The target was a DUF4174 domain-containing protein from Mariniflexile, with the sequence: MCYLKTLLFFLFFFNINTIIAQDMDAHKWKNRVLLVLSDDDNNLIFKNQINEFKAHEKELKDRKLIVYQISKEGYAIGLNQVSNWQKTTKTYKIYKKDKKSSFEIILIGLDGGEKLRQSDFITSEALFRVIDVMPMRRSELKNK

The starting binder was a 64-residue minibinder, with the sequence: DEEEDEKEKFKNFLKIFKEYVGDEEAKKVEEEYKKNDKSEDLPKAMDKMYKKFEENGIDPKDFF

Predicted structure:
Amino acid sequence: MCYLKTLLFFLFFFNINTIIAQDMDAHKWKNRVLLVLSDDDNNLIFKNQINEFKAHEKELKDRKLIVYQISKEGYAIGLNQVSNWQKTTKTYKIYKKDKKSSFEIILIGLDGGEKLRQSDFITSEALFRVIDVMPMRRSELKNK
Amino acid sequence: DEEEDEKEKFKNFLKIFKEYVGDEEAKKVEEEYKKNDKSEDLPKAMDKMYKKFEENGIDPKDFF
């Protein structure tokens, strides 16, 4: 009797963690992912970074980039509107590694691997140079 | 169309695989994909090719 209830409890915890990991796995081979993290959504570097990407949204889309806006209290997908913030402290804790910085940006490739991580603002041009040297990006351009 | 985009990605991936691993292995992968039907196996085929880079001593970390 207690064994079954204990097993269901463990399955529930594994399911929650699997759902979070499965959300990032859903992008594998479909999109590159930009994680833009800050200690709160009023952070100036964060706002400047989102505005920089808004100015290059078509070029981001051409490179299959999906942007995640992540704060200590939740996340939202996309650049223009934070209408569907998901309240969670887990996403920030999972991805934020530089505990001394209020800001971090992470690029995840098509293979699900981390390609870039820095605690400073990045221009769209610098980000594109990281992607555009990739063999997969070059092959995409040759087919166009 | 998501199906068209996946086929284009597989084609591009296969070009990279052919360049680094070789024509013979690329033909085997392409024939295996065709034999297994055109179902929702494209991500699995790409995962298999990814592992074959590593098996051939190639680190594809910066390819994608």

The site on the target combined a nonpolar surface, formed by Trp29, Leu110, Pro135 and Met136, with polar and charged neighbours, among them Lys28, Lys30, Lys64, Asp111, Lys115, Ser139, Glu140 and Asn143. All structures were computer-generated, and the effects on binding were predicted from them rather than measured.

From helix 1 of the starting binder, Lys9, Phe13 and Ile16 covered part of the nonpolar surface, while Asp5 formed a salt bridge with target Lys64. From helix 3, Met46, Asp47 and Tyr50 gathered around target Trp29. The binder ended in a loop whose Phe63 and Phe64 made backbone-to-backbone hydrogen bonds with target Met136 and Leu110, respectively. Each candidate was made by substitution in the running best, initially the starting binder, and was carried forward only if it improved on it.

For the candidate carrying Y20F and M46F, binding was expected to be weaker than that of the starting binder. Phe20 lost the marginal contact that Tyr20 had with target Pro135. Phe46 lay against target Trp29, as methionine had, and binder Lys9 no longer rested on target Lys30. A rigid ring may have fitted the tryptophan less well than a flexible chain, although neither substitution was tested alone.

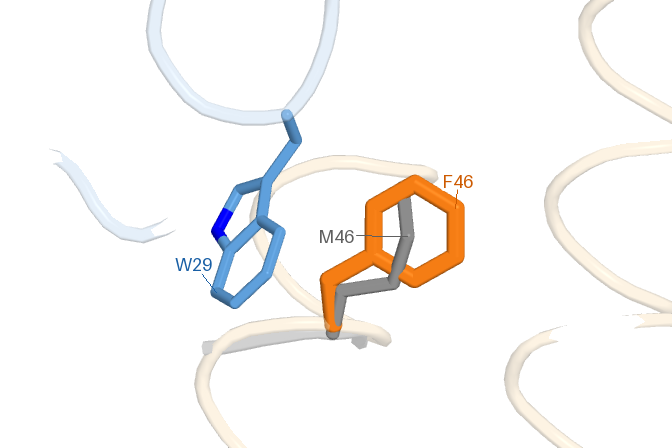
M46F is shown beside target Trp29, with the old side chain in gray, the new one in orange and the target in blue. These views use one predicted model apiece and draw its polar contacts as dashes; the text counts only contacts that most of the models share.

The modelled complex suggested that K18R with D62P tightened binding relative to the running best. Position 18, in helix 1, had no consistent target contact with either side chain, and loop position 62 only grazed target Lys115, Met134 and Pro135 before and after. Binder Asn12 lost a hydrogen bond to target Ser139, so the contacts did not explain the gain. Proline restricts the backbone and may have steadied the terminal loop, but its effect could not be separated from that of Arg18. Both were carried forward.

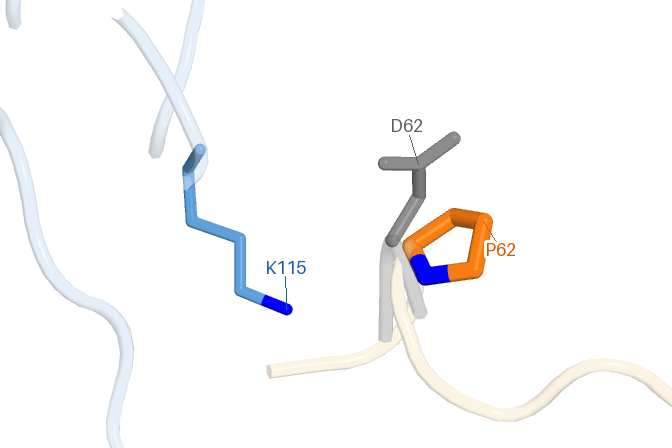
D62P is shown with target Lys115.

The candidate with Y50M and F64Y was predicted to bind about as well as the running best. Met50 stayed against target Trp29 but gave up the packing and hydrogen bond of Tyr50 with target Asp111. Tyr64 also lost Asp111, while retaining target Trp29, Met136 and the backbone bond to Leu110. In helix 1, Phe13 and Tyr20 gained packing as Glu2 and Lys9 lost contacts, so the changes may have offset one another.

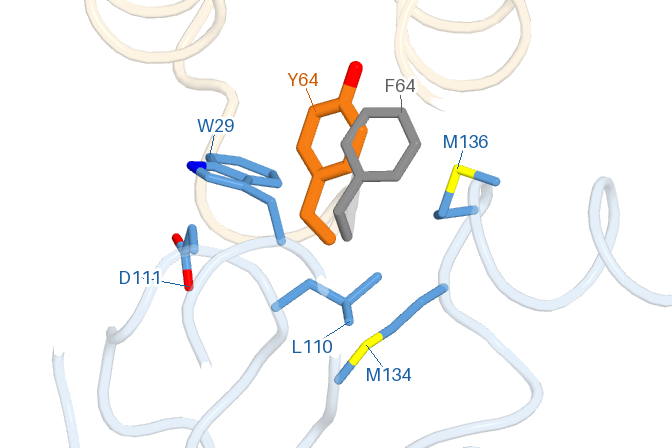
F64Y is shown among target Trp29, Leu110, Asp111, Met134 and Met136.

After F64L, the predicted affinity was lower. Leucine preserved the terminal residue's contacts with target Trp29, Asp111 and Met136, and added packing on target Leu110 and a hydrogen bond from its backbone to target Arg32. Elsewhere, helix 1 lost polar contacts with target Lys30, Ser139 and Asn143, and binder Lys15 approached the like charge of target Lys142. These losses, or poorer filling of the site by a smaller side chain, may have outweighed the new contacts.

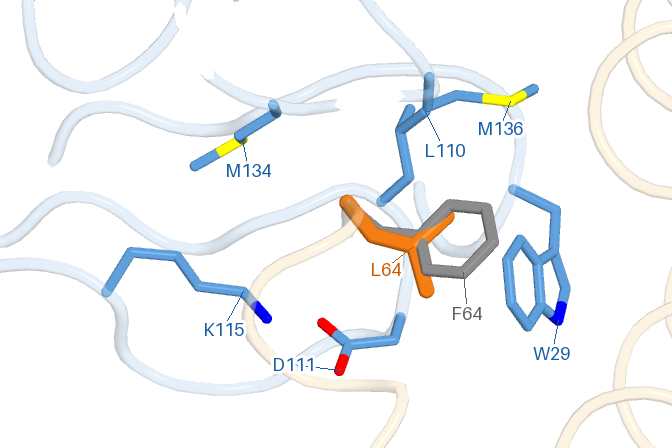
F64L is shown among target Trp29, Leu110, Asp111, Lys115, Met134 and Met136.

When E8Q was examined, computed binding was essentially unaffected. Glutamate and glutamine at this helix 1 position both only brushed target Asn143, suggesting that the negative charge contributed little in this background.

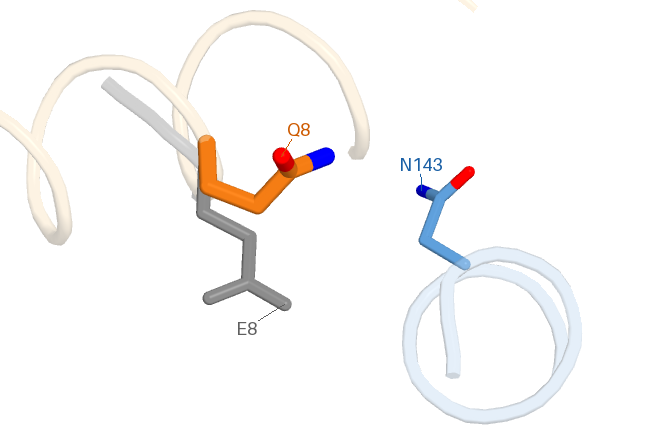
E8Q is shown with target Asn143.

For P43M with K61Q, binding was expected to be on par with the running best. In helix 3, Pro43 had scarcely reached target Trp29, whereas methionine lay against both Trp29 and Lys30. Loop residue 61 kept its hydrogen bond to target Lys115, which it made through its backbone. The extra nonpolar contact brought no evident net benefit in this pair.

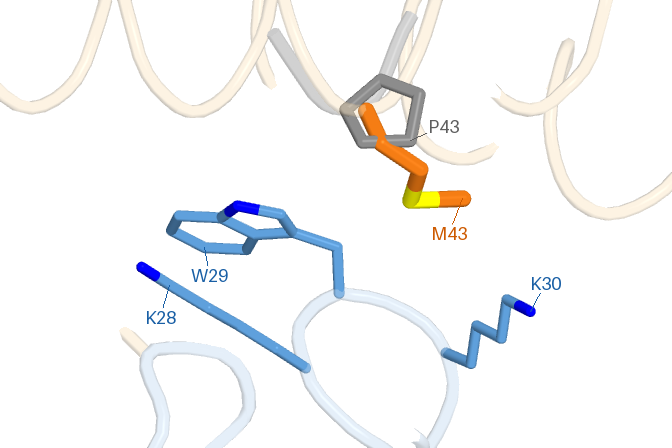
P43M is shown beside target Lys28, Trp29 and Lys30.

The modelled complex suggested that K61R left binding about the same. The backbone hydrogen bond to target Lys115 again persisted, although binder Glu2 lost its salt bridge with target Lys30. Lysine, glutamine and arginine all supported that hydrogen bond, so the placement of the main chain probably mattered more at position 61 than the side chain did.

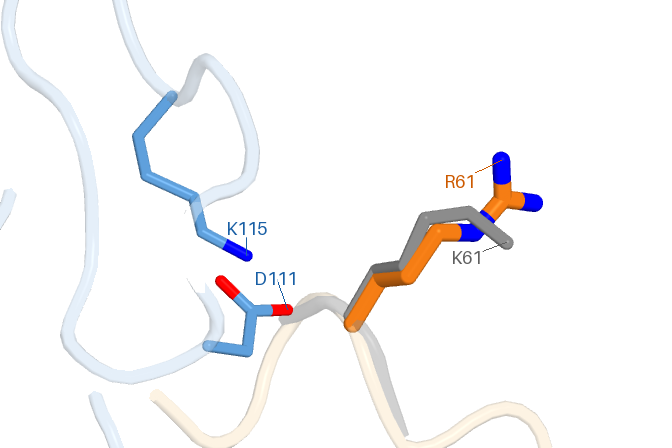
K61R is shown with target Asp111 and Lys115.

The candidate with D5N and F63Y was predicted to bind worse than the running best. Position 5 made only glancing contact with target Lys64 on both sides of this comparison, and Tyr63 kept the packing on target Pro135 and the backbone bond with Met136. Binder Glu2 lost its salt bridge, and binder Lys9 moved away from target Trp29 and Lys64. Either removing a negative charge near target lysines or adding a hydroxyl near a nonpolar surface could have been responsible.

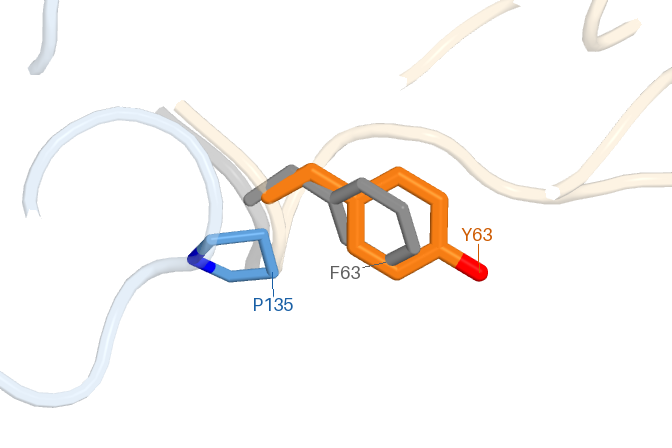
F63Y is shown beside target Pro135.

After E6I, the predicted affinity was higher. Glu6, in helix 1, had only skimmed target Lys30, whereas isoleucine settled against target Trp29. Binder Lys9 also gained packing on target Leu110, and binder Phe13 on target Met136. Because it was made alone, this substitution accounted for the gain, plausibly because a nonpolar side chain seated the helix better on the hydrophobic surface. Ile6 was carried forward.

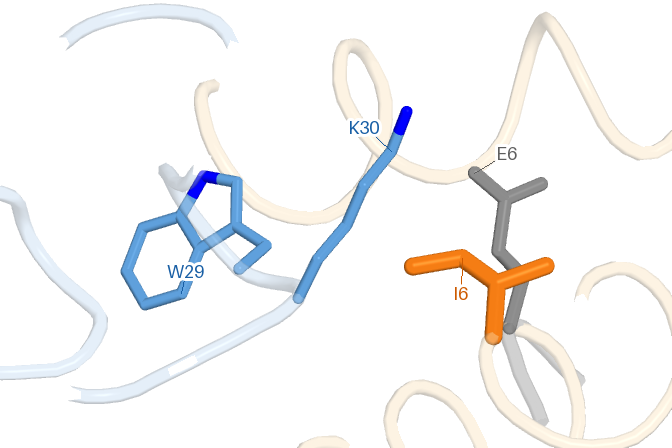
E6I is shown with target Trp29 and Lys30.

When M46S and F64V were examined together, computed binding was greatly diminished. Ser46 still touched target Trp29 and added a hydrogen bond to it, and Val64 kept the same partners as Phe64. Some contacts appeared elsewhere, but the losses included the packing of binder Ile6 on Trp29 and the salt bridge from binder Asp47 to target Lys28. Both new side chains were much smaller, and together they probably left the tryptophan poorly covered even while touching it.

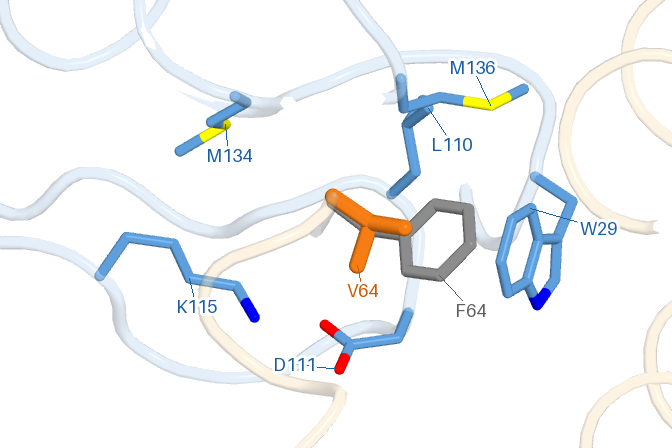
F64V is shown among target Trp29, Leu110, Asp111, Lys115, Met134 and Met136.

For F13W with F64M, binding was expected to be comparable to that of the running best. Trp13 lay on target Trp29 and Met136, as Phe13 had. Met64 retained the packing partners of Phe64 and added target Leu110, while its backbone bonded to target Lys115 in place of Leu110. A long, flexible methionine may have replaced the ring better than the branched leucine or valine did, or the larger Trp13 may have compensated for a loss.

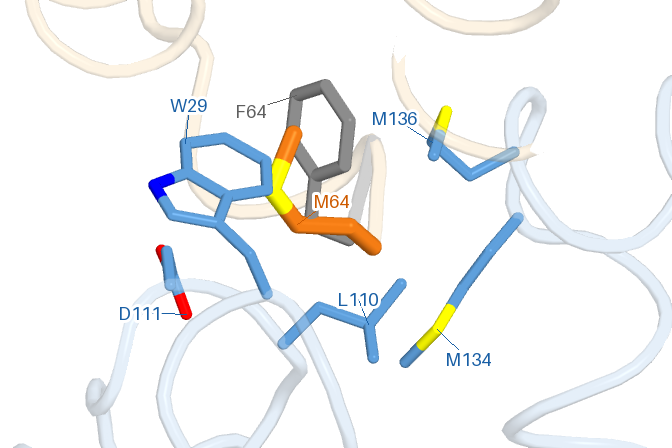
F64M is shown among target Trp29, Leu110, Asp111, Met134 and Met136.

The modelled complex suggested that K15G did not appreciably change binding. Lys15, in helix 1, had hydrogen-bonded to target Asn143, and glycine made no lasting contact. That bond appeared dispensable, as is common for polar contacts that compete with water.

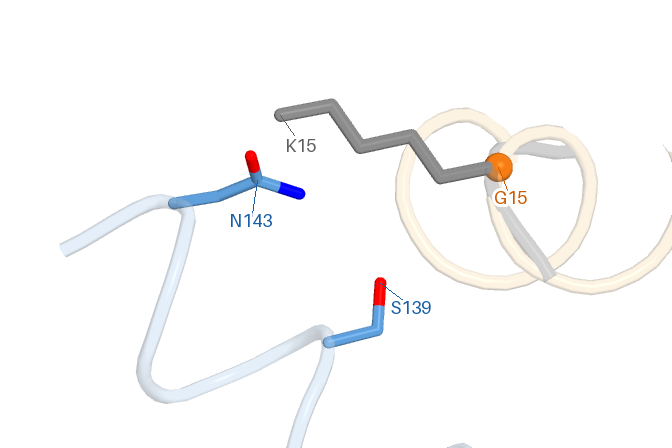
K15G is shown with target Ser139 and Asn143.

The K28E candidate was predicted to bind about the same as the running best. Binder position 28 lay in helix 2 and had no stable contact with the target as either lysine or glutamate, which probably explained why charge reversal was tolerated.

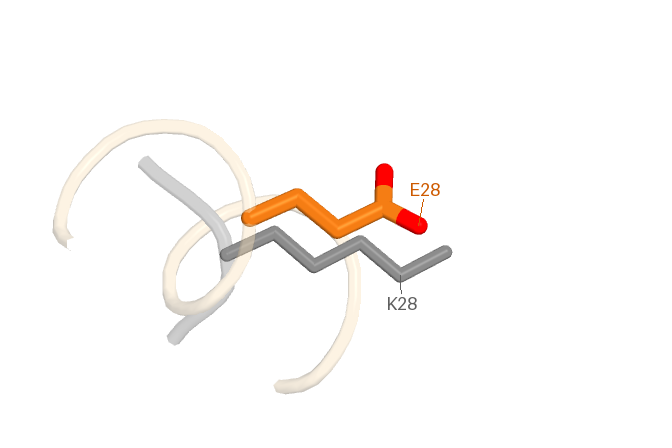
K28E is shown with no target residue near enough to be drawn.

After K9E and Y50H, the predicted affinity was about the same. Binder Lys9 had lain across target Trp29, Lys30, Leu110 and Met136 and bonded to the Lys30 backbone, but it sat near the like charge of target Lys64. Glu9 instead rested on target Lys64, Met136 and Glu140, the last again a like charge, and the salt bridge from binder Asp5 to Lys64 disappeared. One repulsion may thus have replaced another. His50 reproduced the contacts of tyrosine, including the hydrogen bond to target Asp111.

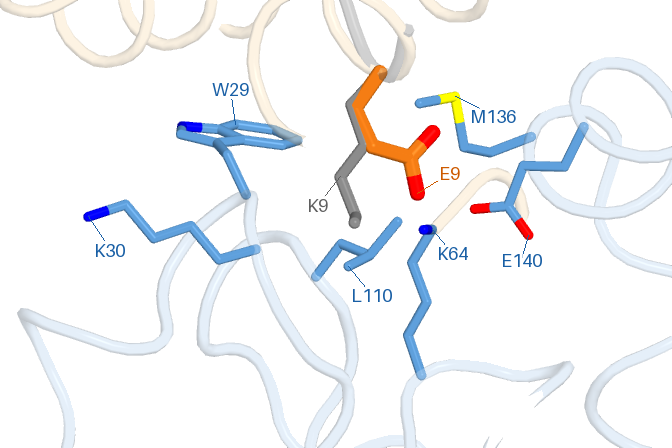
K9E is shown among target Trp29, Lys30, Lys64, Leu110, Met136 and Glu140.

When Y50I and P62S were examined together, computed binding was diminished. Ile50 remained on target Trp29 but lost both packing and hydrogen bonding with target Asp111, while Ser62 stayed as peripheral as proline had been. The earlier Met50 candidate had lost Asp111 without a net penalty, so that loss alone was an incomplete explanation. The branched shape of isoleucine or a more flexible loop may have contributed.

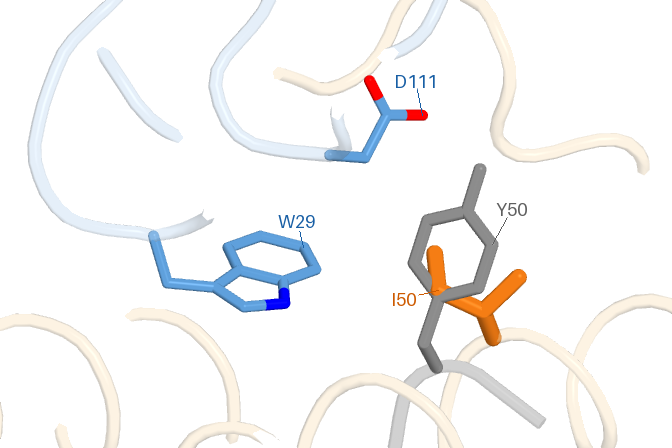
Y50I is shown with target Trp29 and Asp111.

For I16F with F63V, binding was expected to be weaker than that of the running best. Phe16 kept target Pro135 and Met136 and also reached Ser139, while Val63 retained Pro135 and the backbone bond with Met136. However, binder Phe13 lost its packing on Met136, and binder Asn12 its backbone hydrogen bond to Ser139. Added bulk at position 16 may have displaced helix 1, or valine may have covered the proline less fully than a ring.

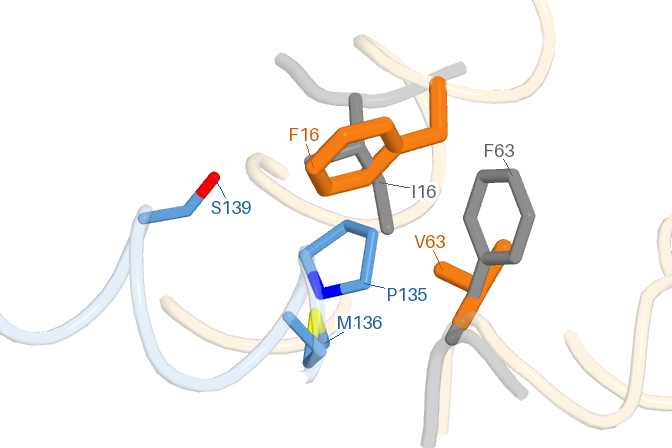
I16F and F63V are shown with target Pro135, Met136 and Ser139.

The modelled complex suggested that K9N with P43K tightened binding. Asn9 hydrogen-bonded to the backbone of target Trp29 as well as Lys30, and lay against target Lys64 and Met136 without the like-charge pairing seen with lysine or glutamate. Lys43 turned the faint contact of proline with Trp29 into packing and, unlike the earlier methionine, bonded to the backbone of target Ala26 and Lys28. Binder Glu8 replaced Asp5 as the salt-bridge partner of Lys64, and binder Ile6 left Trp29. The new backbone bonds and relief of repulsion were plausible causes, though the gain belonged to the pair. Both were carried forward.

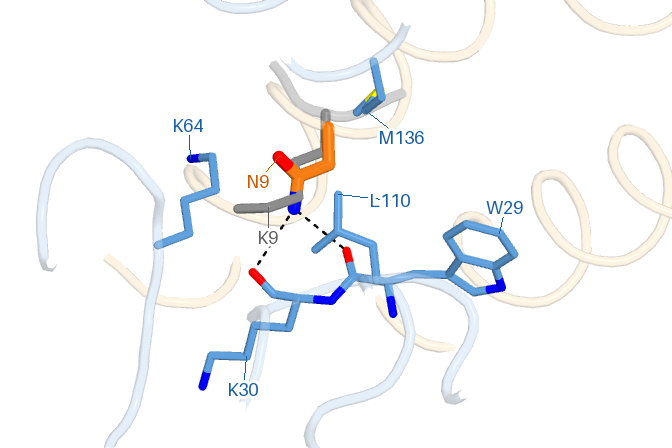
K9N is shown among target Trp29, Lys30, Lys64, Leu110 and Met136.

The N12D candidate was predicted to bind about as well as the running best. Aspartate, similar in shape to asparagine, preserved the packing of this helix 1 position on target Met136, Ser139 and Glu140 and its hydrogen bonds to Ser139 and Asn143. Binder Asn9 gained a hydrogen bond to target Lys64, without evident net benefit.

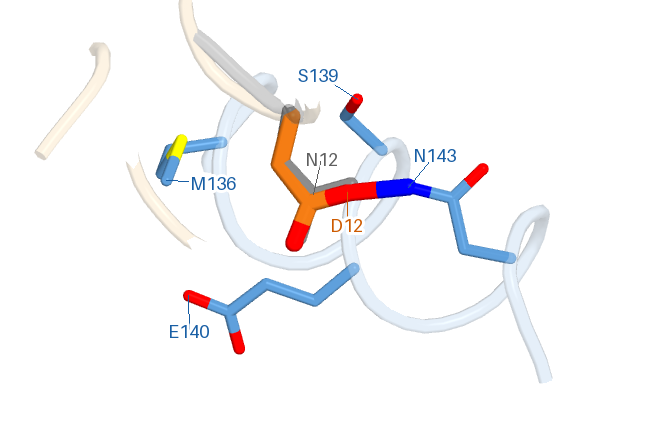
N12D is shown with target Met136, Ser139, Glu140 and Asn143.

The best design overall carried E6I, K9N, K18R, P43K and D62P. Its interface was modelled with confidence, and it was predicted to bind far better than the starting binder.

Its sequence was: DEEEDIKENFKNFLKIFREYVGDEEAKKVEEEYKKNDKSEDLKKAMDKMYKKFEENGIDPKPFF

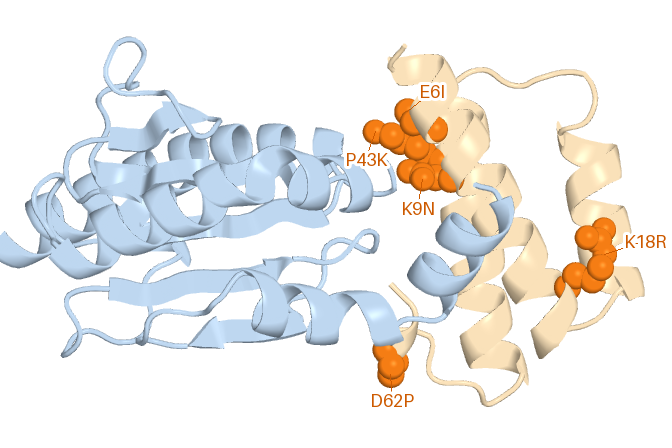
The final complex is shown with the target in pale blue, the binder in pale orange and the side chains that differ from the start as orange spheres.

Taken together, the predictions favored a binder that covered target Trp29, Pro135 and Met136 with sizeable, largely nonpolar side chains, supplied here by Phe13, Ile16, Met46, Tyr50, Phe63 and Phe64. Isoleucine was preferred to glutamate at binder position 6, where it ended up against target Lys30. Around this core, the predictions favored a neutral Asn9 together with a long, hydrogen-bond-donating Lys43, both engaging the target backbone around Trp29, and Pro62 together with Arg18. Binder Asp47 paired with target Lys28, and the terminal loop bonded through its backbone to target Leu110, Lys115 and Met136. Binder positions 8, 12, 15, 28 and 61 tolerated the substitutions tried, and position 50 accepted histidine or methionine in paired substitutions.

The clearest thing to avoid was a smaller, branched side chain at binder position 64, especially alongside a small polar residue at position 46. The predictions also disfavored candidates containing Phe46, Tyr63, Ile50 with Ser62, or Phe16 with Val63, although each of these changes was seen only as part of a pair.